# Mutational analysis of a minibinder against a mycobacterial nitroreductase family protein

The target was a nitroreductase/quinone reductase family protein from Mycobacterium sp.

Target sequence: MGPSGAATLEVRGHKSGRIVSFPVVVADYQGERYLVSMLGPKANWVRNLRADNRGVLVRGRREEVTLVEDESDKRAAILRRYLELAPGARPFFTIDRRAPLDDFARIVDQYPVFRVA

Starting binder sequence: GELEDIVEMIEAEMPNPEDDKDLYKKVVKKLKKILKKFGVKDEKEINKIVKKFEKRIDDLDKEYN

The two are predicted to dock like this:
């Protein structure tokens, strides 16, 4: 199994305290793995992770992970890589996956990025 | 399959419309385009799927939060 692609993420719901489970696309960049919210900062799983950043990443095997929000300049490249890997997310971006990094740098605040540690 | 995973990803991210009504409208429009991209061409079937999604909105908070 490669480092990128479809997976399931399990995290604690910030209202219920129950474990919630949903598909994600893992984006690989410079030896690290990342998750991206395509709907933005108010997304349910973003709010959950900001309250409790521990989760389980499931792709064949279960892996306990910590999801650390990335606020660095790497986010532009991570977003572009994510769009290469997640065709279903493309309609939620106004920028094509082939656009220069400067275009992605202008929109990084719209799309939270979490590093899988 | 892939379409079901995309819809579930949308549902897992979609906040309560009270938190962002403009996002909700945008997502509904995009859902229609996604369905067409994945071969659902019949407008009646598209509208049925969208209506089902809209009816689930209150349940999504319980399911994903």
């Amino acid at each position: 199994m490669g480092p990128s692609g479809a997976a399931t993420l399990e995290v604690r719901g910030h209202k219920s305290g129950r474990i919630v489970s949903f598909p994600v696309v893992v984006a690989d960049y410079q030896g690290e793995r990342y998750l991206v919210s395509m709907l933005g900062p108010k997304a349910n799983w973003v709010r959950n992770l900001r309250a409790d950043n521990r989760g389980v990443l499931v792709r064949g095997r279960r892996e306990e992970v910590t999801l650390v929000e990335d606020e660095s300049d790497k986010r532009a490249a991570i977003l572009r890589r994510y769009l290469e890997l997640a065709p279903g997310a493309r309609p939620f971006f106004t920028i094509d996956r082939r656009a220069p990094l400067d275009d992605f740098a202008r929109i990084v605040d719209q799309y939270p990025v979490f590093r899988v540690a | 399959g892939e379409l079901e995973d995309i819809v579930e990803m949308i549902e897992a991210e979609m906040p309560n419309p009270e938190d962002d009504k403009d996002l909700y409208k945008k997502v509904v429009k995009k859902l229609k385009k996604i369905l067409k991209k994945f071969g659902v061409k019949d407008e009646k079937e598209i509208n049925k799927i969208v209506k089902k999604f809209e009816k689930r909105i209150d349940d999504l908070d319980k399911e994903y939060n």

All structures and binding effects described here were computed rather than measured.

## Helix 1 and the adjoining segments

The first mutant carried A12G, which removed a helix 1 methyl group that packed against target F22. It was predicted to bind more loosely than the starting sequence, which remained the working design. G12 only grazed target F22, N44 and W45, and binder P15 left target K42. In this background, the lost packing probably went uncompensated.

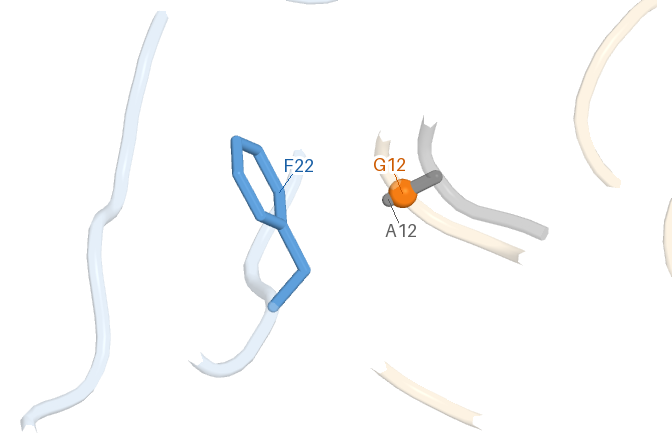
A12G beside target F22, with the old side chain in gray, the new one in orange and target residues in blue. Dashes in these pictures mark polar contacts in a single prediction; a bond that most other predictions lack is treated as absent in the text.

I10W+M14I+D61P+Y64S altered both ends of the binder. I10 had packed on target M38 and F92, the M14 backbone and Y64 side chain had engaged target N44, and D61 had no persistent contact. Next to the working design, this mutant was predicted to bind far worse. It could not be placed reliably on the target. A bulky tryptophan or a proline within helix 3 may have been disruptive, but neither was tested alone.

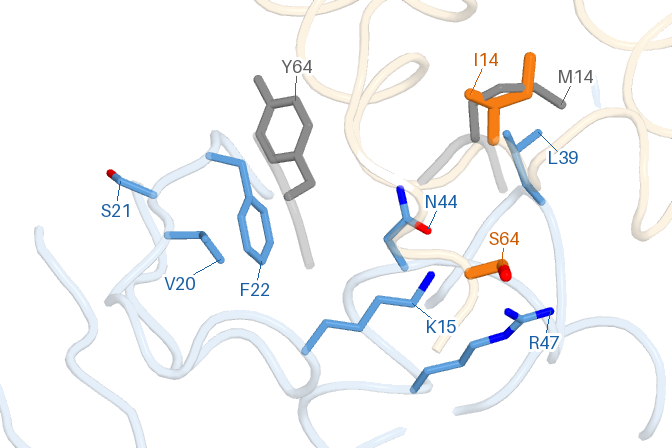
Y64S and M14I, overlaid on the earlier design's pose, near target K15, V20, F22, L39 and N44.

L23E+D61R replaced a helix 2 leucine that brushed target L39 and the non-contacting aspartate of helix 3. The model rated this a much poorer binder. Neither new residue gained a contact, while binder M14, P15 and K30 lost interactions with target N44, K42 and P91, respectively. Placing a charge beside the nonpolar L39 may have been costly, although the contacts did not establish this.

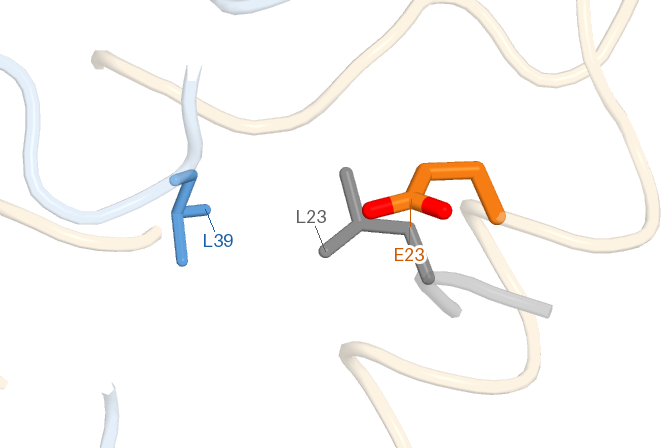
L23E beside target L39.

## The surface around target M38, L39 and F92

K30T shortened a helix 2 residue that packed on target P91 and F92 and hydrogen-bonded to the P91 backbone. The mutant won on predicted affinity and became the working design. T30 kept the packing without the hydrogen bond, suggesting that a compact, uncharged side chain suited these nonpolar rings better than a flexible lysine.

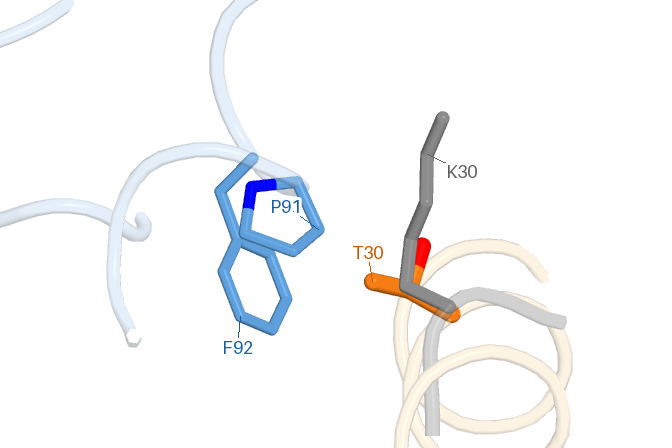
K30T beside target P91 and F92.

E13N+N16S+D58K+Y64F came next. In helix 1, E13 had hydrogen-bonded to target S37, W45 and the backbones of M38, L39 and N44. Loop residue N16 had grazed target N44. In helix 3, D58 had no steady contact, while Y64 now touched target R18 and the S16 backbone region. Binding was predicted to be tighter, and all four mutations entered the working design.

N13 retained hydrogen bonds to target W45 and the M38 backbone, binder S16 and D61 bonded to target N44, and K58 stayed clear of the target. F64 settled against target V11, V20, F22, N44, W45 and N48. Without a hydroxyl to satisfy, the ring may have entered this largely nonpolar pocket more easily, but its contribution was not isolated.

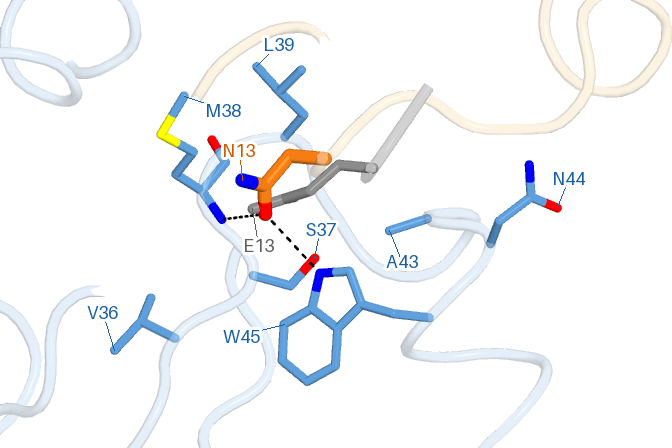
E13N among target S37, M38, L39, N44 and W45.

M14A+V27I changed two residues that packed on target L39. M14 also shared a backbone hydrogen bond with target N44, and V27, in helix 2, reached target F92. Compared with the working design, the mutant was expected to bind worse. The binder shifted: A14 lost target L39, I27 lost F92, and binder M9 and I10 left target M38. Either mutation could have disturbed the fit of this hydrophobic cluster.

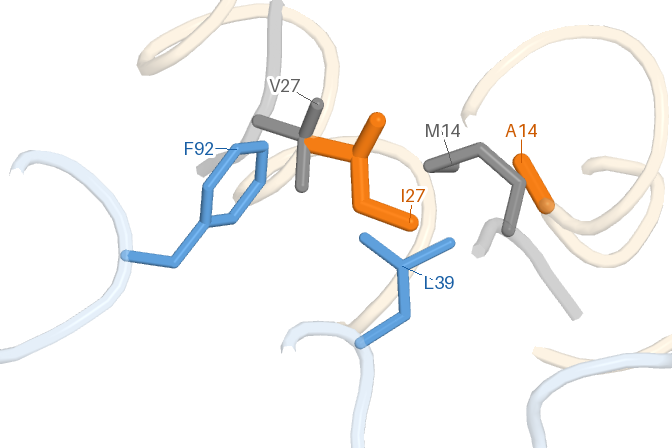
M14A+V27I near target L39 and F92.

N13Y enlarged the residue that packed on target M38 and L39 and hydrogen-bonded to W45 and the M38 backbone. The prediction was for a much poorer binder. Y13 exchanged those bonds for ones to the target P23 and N44 backbones, while binder I10 lost target M38 and binder M14 lost L39. The ring was probably too large to fit without displacing its neighbours.

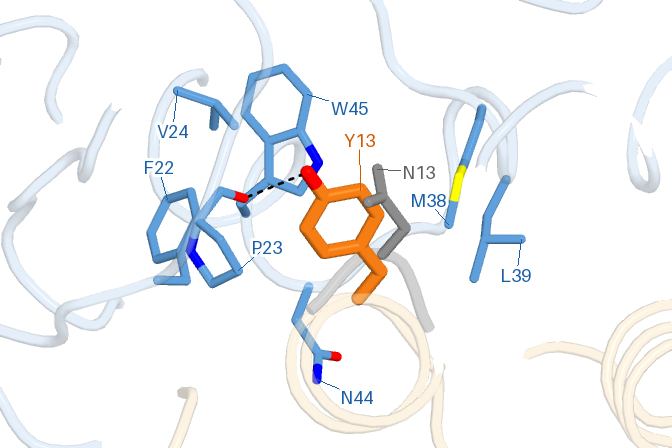
N13Y among target P23, M38, L39, N44 and W45.

I10Y+P15V+D20Q+L60F touched several patches. I10 had packed on target M38 and F92, P15 had rested on target K42, and D20 and L60 had skimmed target K42 and V20, respectively. The mutant lost heavily on predicted affinity. Y10 added a hydrogen bond to the target G88 backbone, V15 and Q20 packed on target K42, and F60 packed on target V20. However, binder N13, M14 and S16 lost interactions with target M38, L39 and N44, respectively. The added contacts apparently could not offset disruption of this central segment.

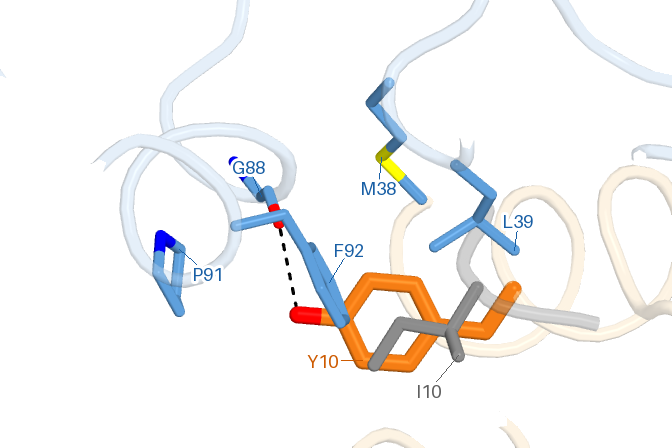
I10Y near target M38, G88 and F92.

D19E+V27I lengthened two side chains. Loop residue D19 had formed a salt bridge with target R47 and a backbone hydrogen bond with K42, while V27 had contacted target L39 and F92. Binding was predicted to be far looser. E19 bridged target K15 and R47 but lost the K42 bond, and I27 again missed F92. The same N13, M14 and S16 interactions disappeared, suggesting that conserving chemical character was not enough to preserve the local geometry.

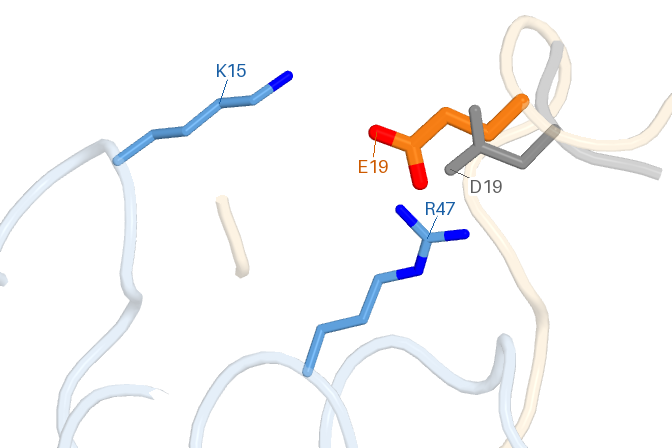
D19E beside target K15 and R47.

## Helix 2, helix 3 and the central loop

Y24V replaced a helix 2 tyrosine with no lasting target contact. The mutant was predicted to bind about as well as the working design and was not adopted. V24 also stayed off the target, which probably explained the tolerance despite some rearranged contacts elsewhere.

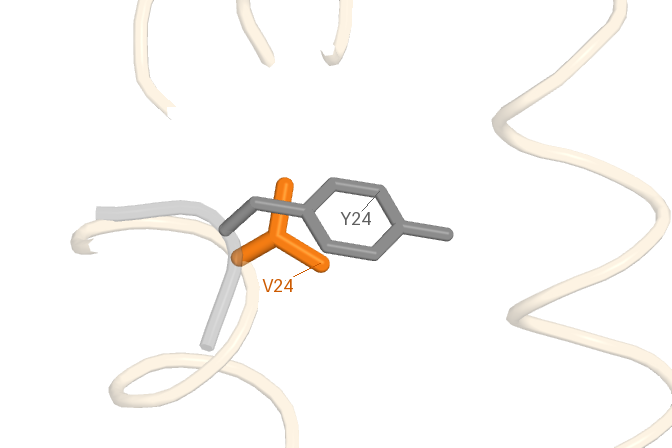
Y24V, with no target residue close enough to be drawn.

M14Y+F64E replaced the methionine on target L39 and the phenylalanine in the pocket lined by target V11, V20 and W45. The model rated it a far poorer binder. Y14 turned to target N44, and E64 left the pocket, hydrogen-bonding with target H14 and S16 instead. Both hydrophobic anchors were lost, and a carboxylate was presumably ill-suited to burial, but the two effects could not be separated.

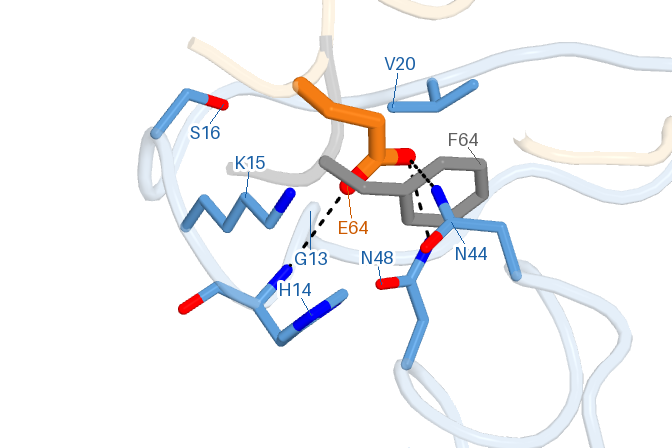
F64E near target H14, S16, V20, N44 and N48.

M14I+E63D paired a branched residue at position 14 with a shorter acid in helix 3. M14 had packed on target L39; E63 had formed a salt bridge with target R18, packed on V20 and bonded through its backbone to target S16. Predicted affinity fell far below that of the working design. Both replacements barely reached these partners, and binder F64 lost target V11. Insufficient reach at either position was a plausible cause.

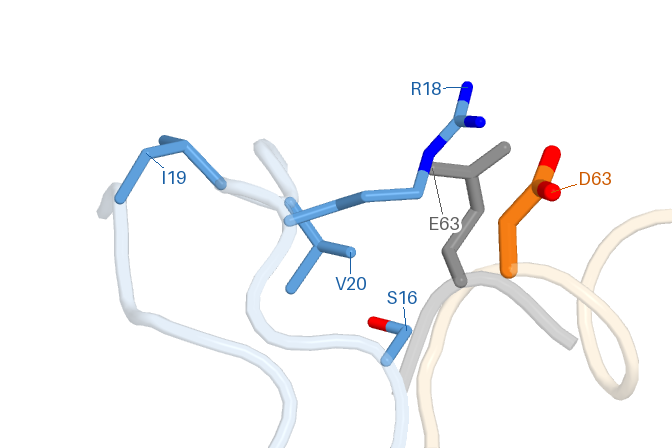
E63D beside target S16, R18 and V20.

E63M removed the charge that paired with target R18 while keeping a long side chain beside target V20. Predicted binding was essentially unchanged, and the working design kept E63. M63 preserved the backbone bond to target S16 and packed on R18 and V20. Length therefore appeared more important than charge here.

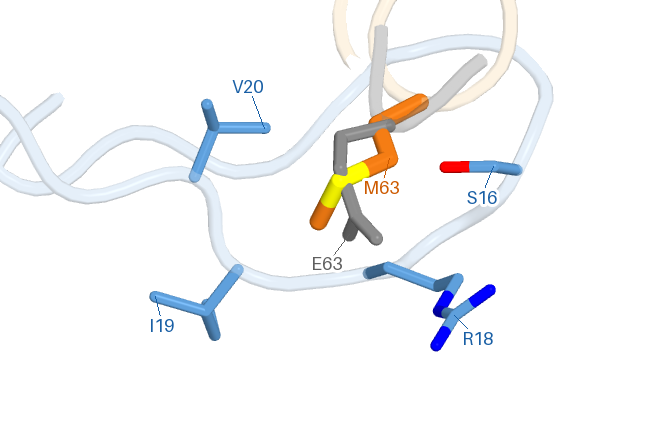
E63M beside target S16, R18 and V20.

D19I put a hydrophobic residue in place of the aspartate that engaged target R47 and K42. Next to the working design, it was predicted to bind worse. I19 packed on target K42 but made neither the salt bridge nor the backbone bond, and binder E63 and F64 also lost contacts. This basic patch probably preferred a suitably positioned acid.

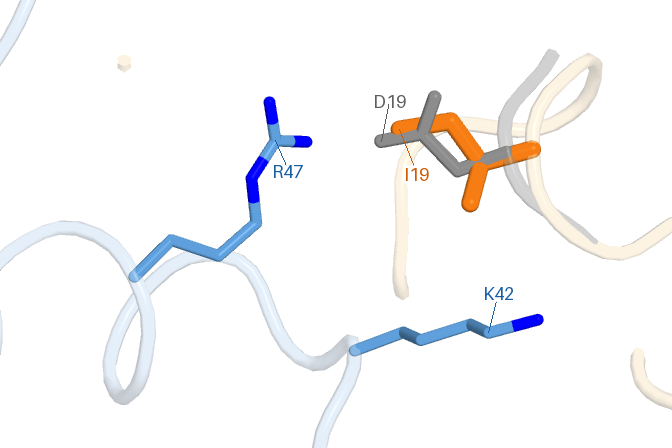
D19I beside target K42 and R47.

## Helices 1 and 2 and their connecting loop

I34H replaced the helix 2 isoleucine that packed on target P91 and F92. The mutant was modelled as a poorer binder. H34 made no stable contact and the binder shifted, bringing its E2 to target P87 and G88 while pulling N13 from target M38 and L39. The more polar imidazole probably could not substitute for the aliphatic packing that steadied the pose.

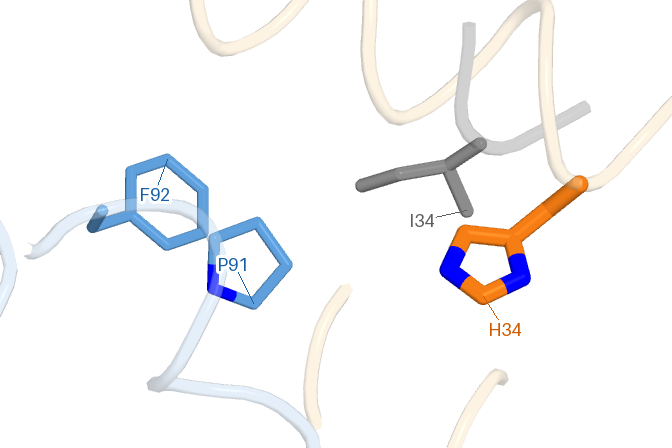
I34H beside target P91 and F92.

M9W+D19A+D20M+L23M altered helix 1, the loop and helix 2. M9 had packed on target P23, V24 and M38, D19 had engaged target K42 and R47, and D20 and L23 had grazed target K42 and L39, respectively. The mutant lost by a wide margin on predicted affinity. No reliable binding mode emerged. Crowding by W9 and removal of the D19 charge were possible causes, neither isolated here.

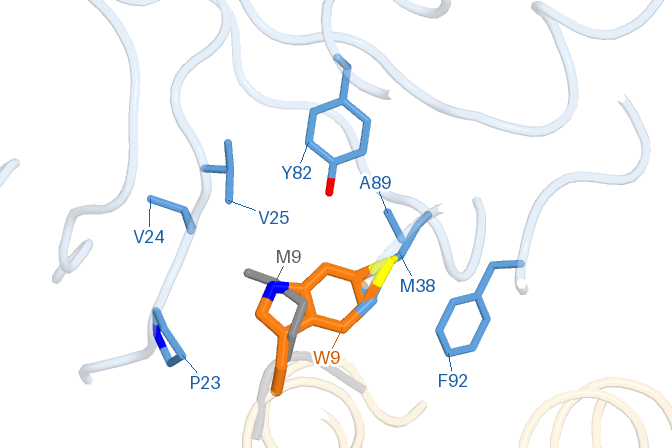
M9W near target P23, V24, M38, Y82 and F92.

M14Q substituted a polar residue of similar length for the methionine on target L39. Binding was predicted to be much looser. Q14 packed on target N44 instead, binder S16 lost its bond to that residue, and binder E63 lost contacts with target S16 and V20. This single mutation suggested that methionine's flexible, nonpolar reach to L39 mattered, consistent with the poorer predictions for every other mutant altered at position 14.

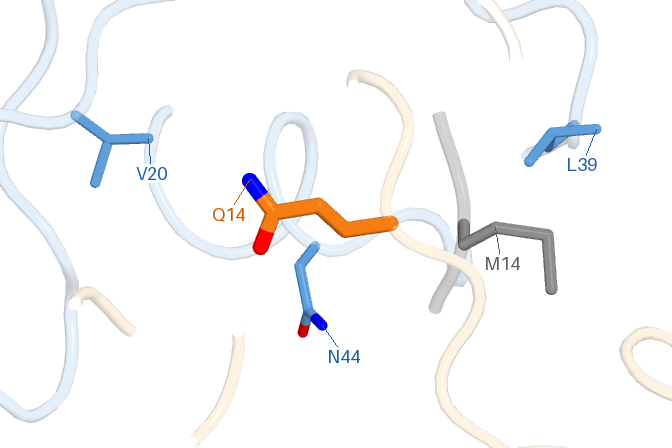
M14Q near target V20, L39 and N44.

A12G+E18K again removed the methyl group on target F22 and reversed the charge of a loop residue with no steady contact. This mutant was predicted to bind better and became the working design. G12 only brushed target F22 and W45, and K18 made no persistent contact. Binder M9 gained target G88 and E63 gained a backbone bond to target K15, while N13 lost its bond to target M38. The contacts did not clearly explain the gain. Because A12G alone had been unfavorable in the starting sequence, E18K or the changed background may have been responsible.

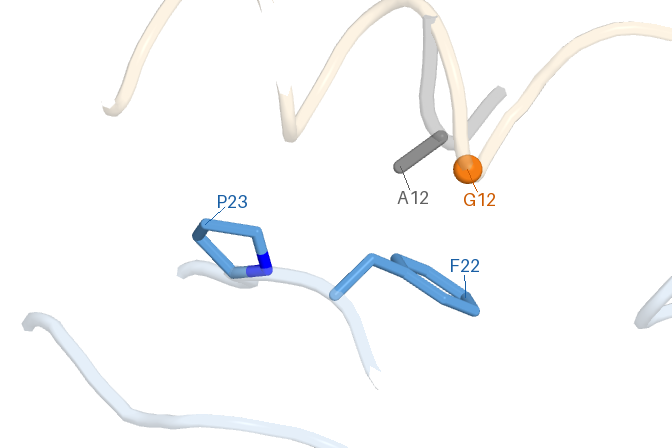
A12G near target F22 and P23.

## The interface as a whole

The best design carried A12G+E13N+N16S+E18K+K30T+D58K+Y64F. It had a confidently modelled interface and was predicted to bind far better than the starting sequence.

Final binder sequence: GELEDIVEMIEGNMPSPKDDKDLYKKVVKTLKKILKKFGVKDEKEINKIVKKFEKRIKDLDKEFN

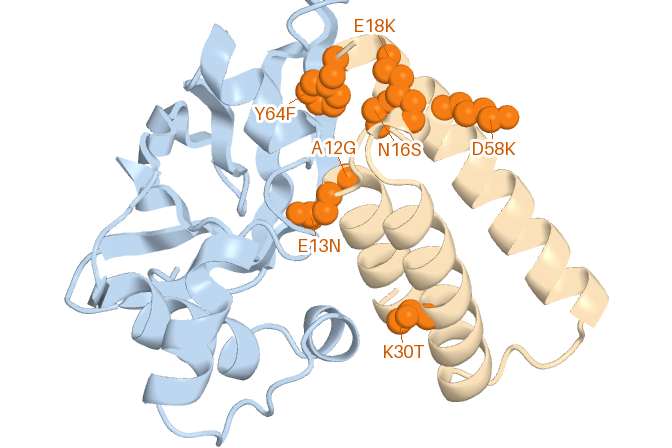
The final complex, with the target in pale blue, the binder in pale orange and side chains differing from the start as orange spheres.

The predictions favored moderately sized hydrophobic residues over target M38, L39, P91 and F92, supplied by binder M9, I10, M14, V27 and I34, with a compact threonine at position 30. They also favored phenylalanine at binder position 64, in the pocket formed by target V11, V20 and W45, although that preference rested on combined mutations.

Polar contacts appeared to need precise geometry: a small hydrogen-bonding residue at binder position 13 for target W45, the binder 14 and 16 backbones against target N44, and aspartate at position 19 for target R47. Position 63 accepted a long side chain, charged or neutral, along target R18 and V20.

The predictions argued against bulky aromatics at binder position 13 and, less directly, at 9 and 10. They also disfavored replacing M14 or putting polar residues at the hydrophobic anchors 34 and 64. New contacts generally did not pay when they came at the expense of the binder's hold on target M38, L39 and N44.